A nanobody against an acyl carrier protein

The surface this nanobody covered on the acyl carrier protein from Oscillospiraceae was mostly one helix, with exposed methionine, leucine and alanine set among acidic side chains. Part of a second helix bordered it on one side, and a loop on the other.

Target sequence: MNHTETLEKLEKIFHDYKDDLKPGELKPETTFEELDFDSLDVVDLMMACEDEFGVQIPEDAELKTVQDLLNLIEKTEA

Starting nanobody: QVQLVESGGGLVQPGGSLRLSCAASGFSIAGYPMNWYRQVPGQGLEWVTSIYPRGYAKYADSVKGRFTVSRDNPKSTVSLQMNSLKPEDTGVYYCMARPAPYSPNQHWGQGTQVTVSS

All structures and shifts in binding described here were computed, and none was measured. Numbering runs sequentially along each chain, without an antibody scheme.

At the start, P33 in the binder's CDR1 and P53 in CDR2 rested against target M47. Binder Y52 lay across target D44, M47, A48 and D51, hydrogen bonding to D51, while the backbone of binder residues 54 to 56 bonded to D44. From CDR3, R98 paired with target D51 and Y102 reached target E50 and the loop. Each candidate was built on the incumbent, the best design so far, and judged against it.

The first candidate, Y56G, was predicted to bind worse. The tyrosine had lain against target D16, Y17, D44 and A48 and hydrogen bonded to D16, spanning both helices. Glycine has no side chain to do this, which probably explains the loss, although the variant could not be placed reliably on the target.

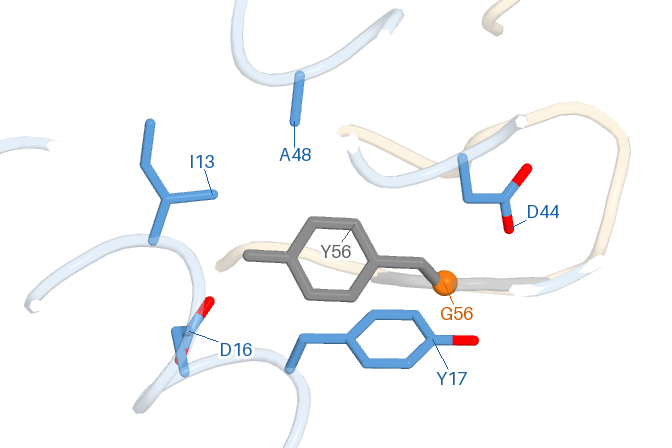
Y56G overlaid on the earlier pose near target I13, D16, Y17, D44 and A48, with the old side chain gray, the new residue orange and the target blue. Throughout, dashed lines are the polar contacts of just the one model drawn; the text goes by what most predictions agree on, which may be fewer bonds.

Together, Y52I, Y56E and Y102F were predicted to destabilize the complex. The three tyrosines had hydrogen bonded to target D51, D16 and E50, respectively. All three hydroxyls went, and a negative charge arrived near an acidic surface. No dependable model of the complex emerged, and no single change could be blamed.

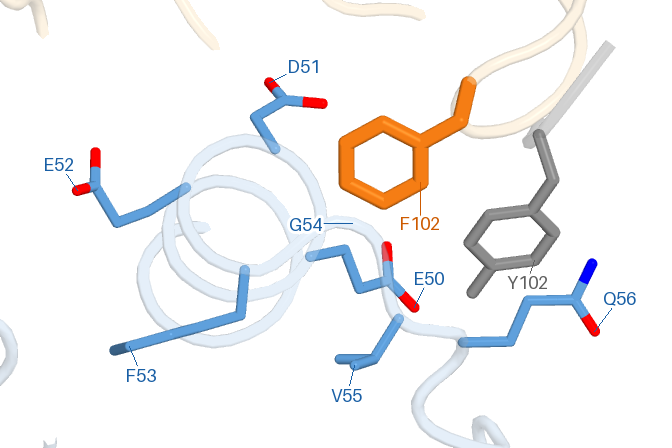
Y102F overlaid on the earlier pose, beside target residues E50 through Q56.

S103Y left predicted binding about the same. Neither serine nor tyrosine made a lasting contact with the target from this CDR3 position, so the ring apparently had nothing to contribute. The starting design remained the incumbent.

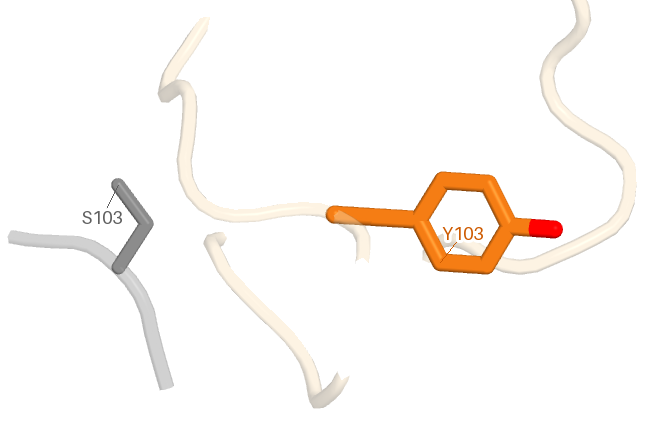
S103Y with the old binder overlaid on the new pose and no target residue close enough to draw.

With R98S, the nanobody was predicted to bind worse. Arginine had formed a salt bridge with target D51, which a short, neutral serine cannot replace. That was the likely cost, though the variant's position on the target was uncertain.

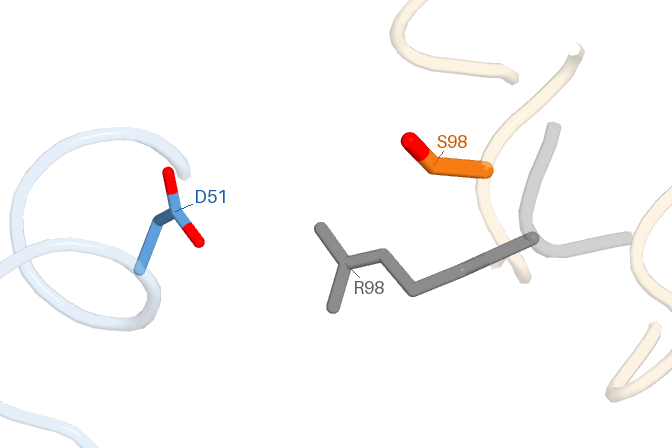
R98S beside target D51.

P53L made no appreciable difference to predicted stability and was not kept. Proline had touched target M47, whereas leucine met target L40, V43 and D44 and bonded to D44 through its backbone. Binder R98 gained a salt bridge with target E50, but binder Y56 lost its hydrogen bond to target D16 and its contact with A48. Gains and losses may have cancelled.

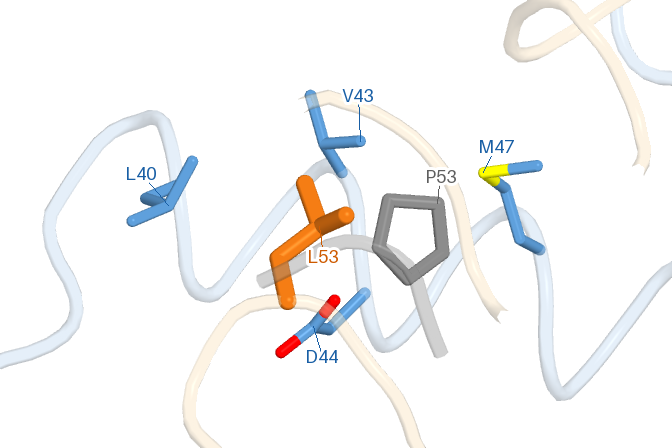
P53L among target L40, V43, D44 and M47.

The next candidate combined K58R, P99A and S103Y and was predicted to stabilize the complex. In CDR2, lysine had only grazed target D16, while arginine formed a salt bridge with target E52. Binder R98 also gained one with target E50. Positions 99 and 103 had no steady contact before or after. The added charge pairing was a plausible cause, but K58R was never tested alone. All three changes entered the incumbent.

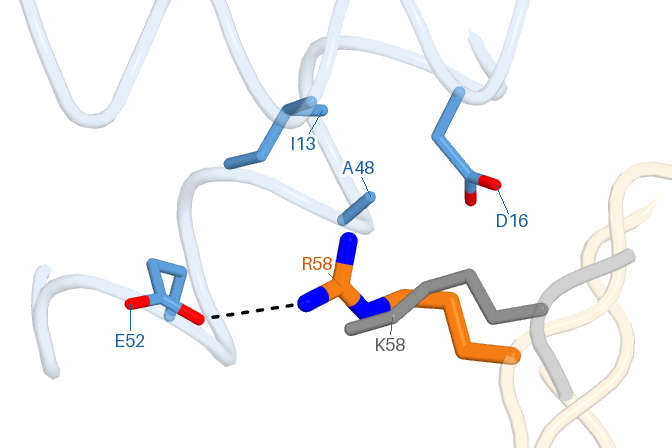
K58R with target I13, D16, A48 and E52.

P33A, in CDR1, was predicted to bind better and was carried forward. Proline had sat against target M47, which alanine only brushed, and binder R54 lost its packing against target D44. These contacts did not explain the gain.

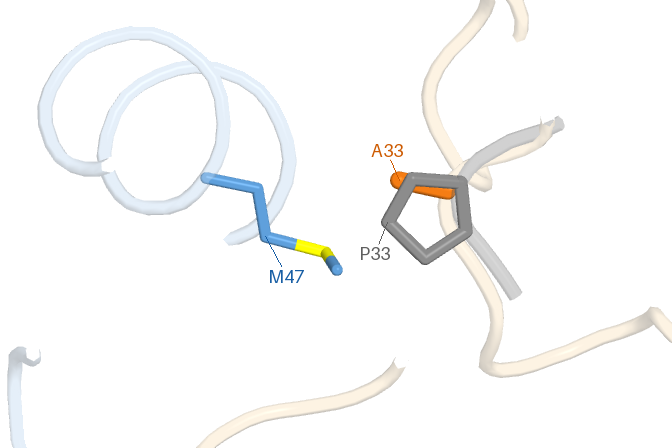
P33A next to target M47.

Pairing P53L with A100L was predicted to stabilize the complex. In CDR3, alanine had scarcely reached target E50, whereas leucine lay against target M46, M47, E50 and E59. Binder L53 kept contact with M47 and added a backbone bond to target D44, against which binder R54 packed again. In exchange, binder G55 and Y56 lost hydrogen bonds to target D44 and D16, and binder Y52 lost packing against target D51. Covering the two methionines with a hydrophobic side chain may have outweighed this, though A100L was not isolated. Both leucines were kept.

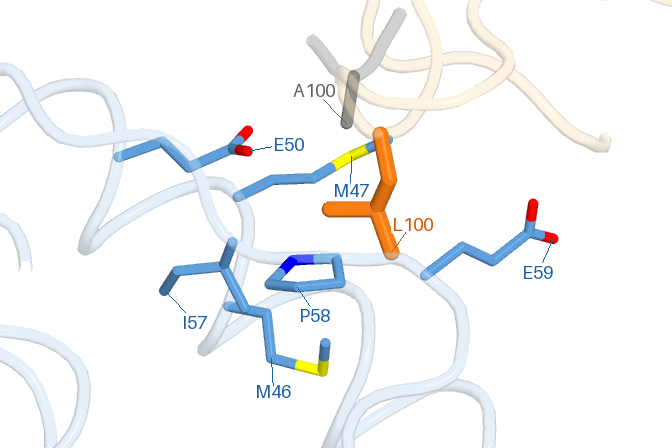
A100L with target M46, M47, E50, I57, P58 and E59.

Y56E on its own was predicted to bind far worse. Glutamate still touched target D16 and Y17, as tyrosine had, but it brought a carboxylate close to that of D16. Repulsion probably compounded the loss of the ring. Nearby, binder L53 gained contact with target L40, while binder R54 stopped packing against target D44.

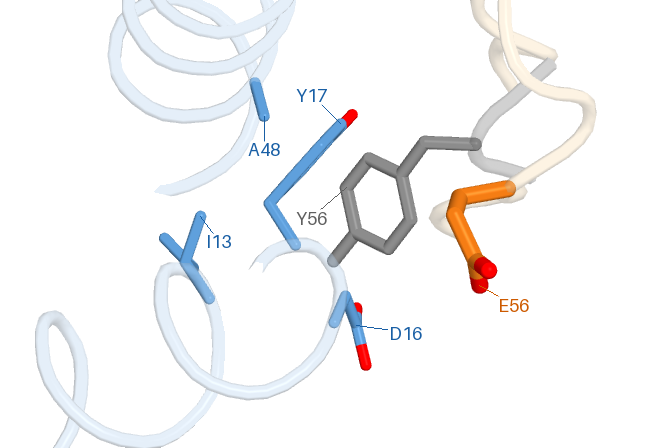
Y56E facing target I13, D16, Y17 and A48.

Y52V was predicted to destabilize the complex severely. Tyrosine had covered target D44, M47 and A48 while hydrogen bonding to D51. Valine is hydrophobic, but it has neither that reach nor a hydroxyl, and no convincing binding arrangement was found for the variant.

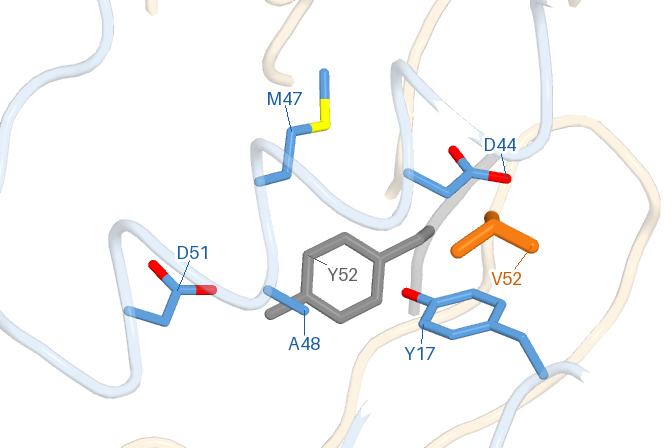
Y52V with target Y17, D44, M47, A48 and D51.

The candidate carrying L53K was predicted to bind much worse. Lysine kept the backbone bond to target D44 but left M47 for L40 and D44. Binder R54 lost its hold on D44, and binder L100 came away from target M46. New contacts appeared, from binder W47 and S50 to target D51 and from binder R58 to target D16, without compensating. A positive charge here seemed to disturb the fit, however acidic the surroundings.

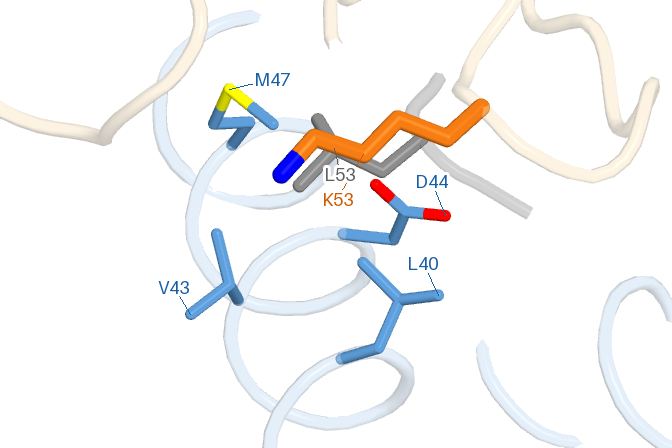
L53K among target L40, V43, D44 and M47.

Y52P was predicted to destabilize the complex greatly. Like valine, proline gave up the ring that lay over target M47 and A48 and the hydrogen bond to D51, and it may also have distorted CDR2. The variant could not be positioned with confidence, so this remained an inference.

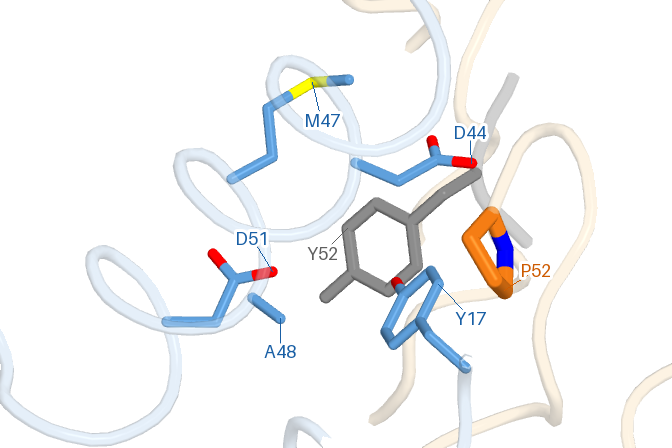
Y52P near target Y17, D44, M47, A48 and D51.

A candidate with Y52V, R58I and Y102F was predicted to bind far worse. Binder R58 had held both target E52 and the backbone of A48 through polar bonds that an isoleucine side chain cannot make, while binder Y102 by then had no stable contact. The model gave no trustworthy placement. Since Y52V alone had been very damaging, little could be learned about the other two changes.

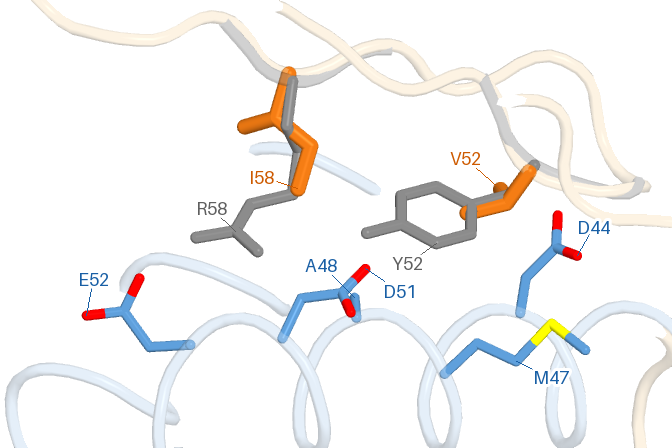
Y52V and R58I overlaid on the earlier pose, with target D44, M47, A48, D51 and E52.

In CDR3, R98G, L100S and P101D together were predicted to destabilize the complex markedly. Arginine had formed salt bridges with target E50 and D51, leaned on M47 and bonded to its backbone, and leucine had covered both target methionines. Neither replacement held any steady contact. Aspartate, replacing a proline that only skimmed the surface, sat near the like charge of target E59. Any of these could have hurt, and renewed contacts from binder Y52 to target D51 and binder Y56 to target D16 did not make up the difference.

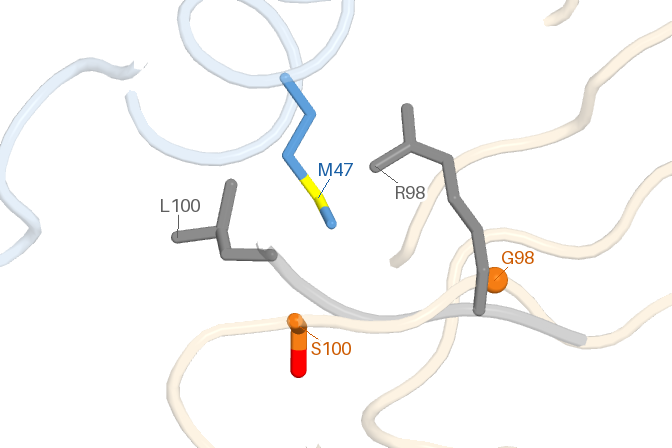
L100S and R98G near target M47, with the old binder overlaid on the new pose.

With R54I and Y56F, the design was predicted to bind worse. Isoleucine retained contact with target L40 and the backbone bond to D44, but forfeited arginine's salt bridges to D38 and D41. Phenylalanine touched more than tyrosine had, adding target I13, D44 and A48. Elsewhere, binder K64 approached the like charge of target K12, and binder L100 lost target M46. The missing salt bridges were a likely cause, though the two changes were not separated.

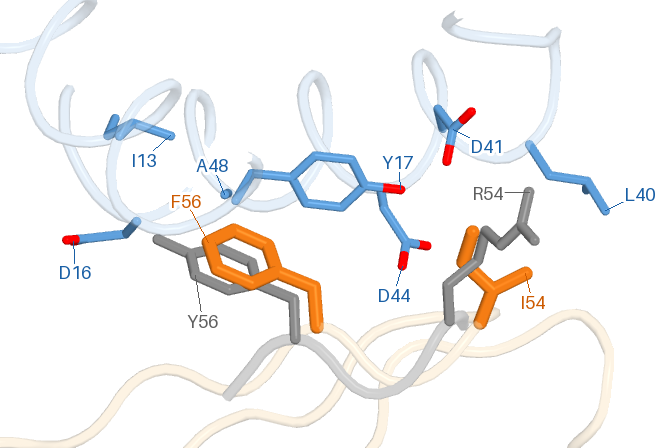
R54I and Y56F with target I13, D16, Y17, L40, D41, D44 and A48.

P101G was predicted to stabilize the complex, and this candidate became the incumbent. Proline had made only glancing contact with target E50, Q56 and I57. Glycine formed backbone hydrogen bonds to E50 and Q56, and the neighbouring binder Y102 gained one to target D51. With more freedom to turn and an amide hydrogen that proline lacks, glycine probably let CDR3 settle against the surface.

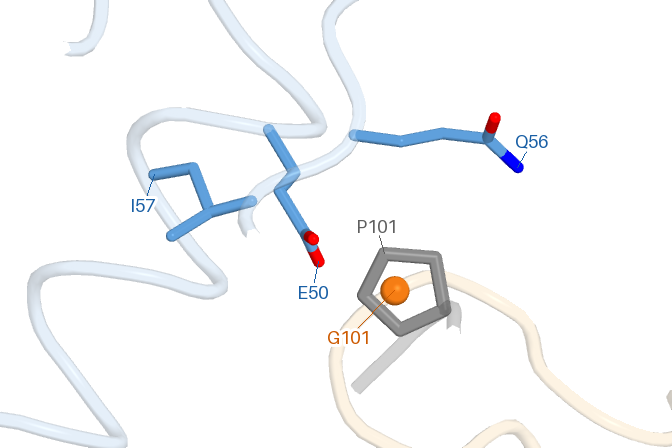
P101G beside target E50, Q56 and I57.

Y56I was predicted to bind much worse. Isoleucine still met target D16 and Y17 but lost tyrosine's contact with A48. Binder Y52 slipped off target D44, and binder R58 lost its bond to the A48 backbone, although binder L53 and R54 picked up target L40 and Y17, respectively. Hydrophobic character alone apparently could not replace a long, flat ring.

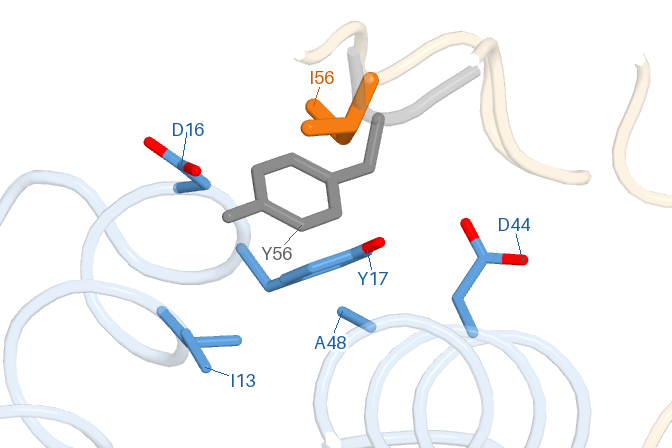
Y56I facing target I13, D16, Y17, D44 and A48.

Y56N was predicted to destabilize the complex strongly. Of the tyrosine's target partners, D16, Y17 and A48, asparagine kept only Y17. Binder Y52 and R58 suffered the same losses as with isoleucine, while binder L53 gained target L40 and D44. A smaller residue here again seemed to unsettle the rest of CDR2.

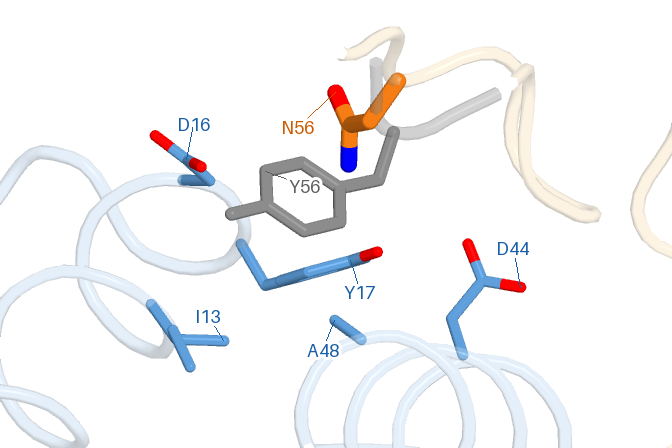
Y56N with target I13, D16, Y17, D44 and A48.

The best design overall carried P33A, P53L, K58R, P99A, A100L, P101G and S103Y. It was predicted to bind far better than the starting nanobody, and its interface was modelled with confidence.

Final sequence: QVQLVESGGGLVQPGGSLRLSCAASGFSIAGYAMNWYRQVPGQGLEWVTSIYLRGYARYADSVKGRFTVSRDNPKSTVSLQMNSLKPEDTGVYYCMARALGYYPNQHWGQGTQVTVSS

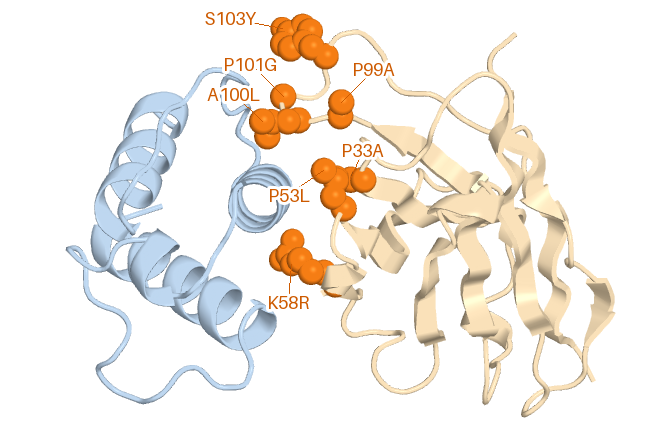
The whole final complex, with the target pale blue, the binder pale orange and side chains that differ from the start as orange spheres.

On this target, the predictions favored a binder that covered the patch around M46, M47 and A48 and met the surrounding acids with arginines. The binder's two CDR2 tyrosines were central, Y52 lying over the main helix and bonding to target D51, and Y56 reaching target D16 and Y17. The favored arginines were binder R54 for target D38 and D41, R58 for target E52, and R98 for target E50 and D51. Leucines at binder positions 53 and 100, beneficial as a pair, covered the methionines. Glycine at 101 allowed backbone bonds to the target, and alanine was preferred to proline at 33 for no evident reason. The predictions argued against nonaromatic residues at 52 or 56, lysine at 53, and removal of the salt-bridging arginines, most clearly R98. They also disfavored designs that placed an acidic side chain beside target D16 or E59.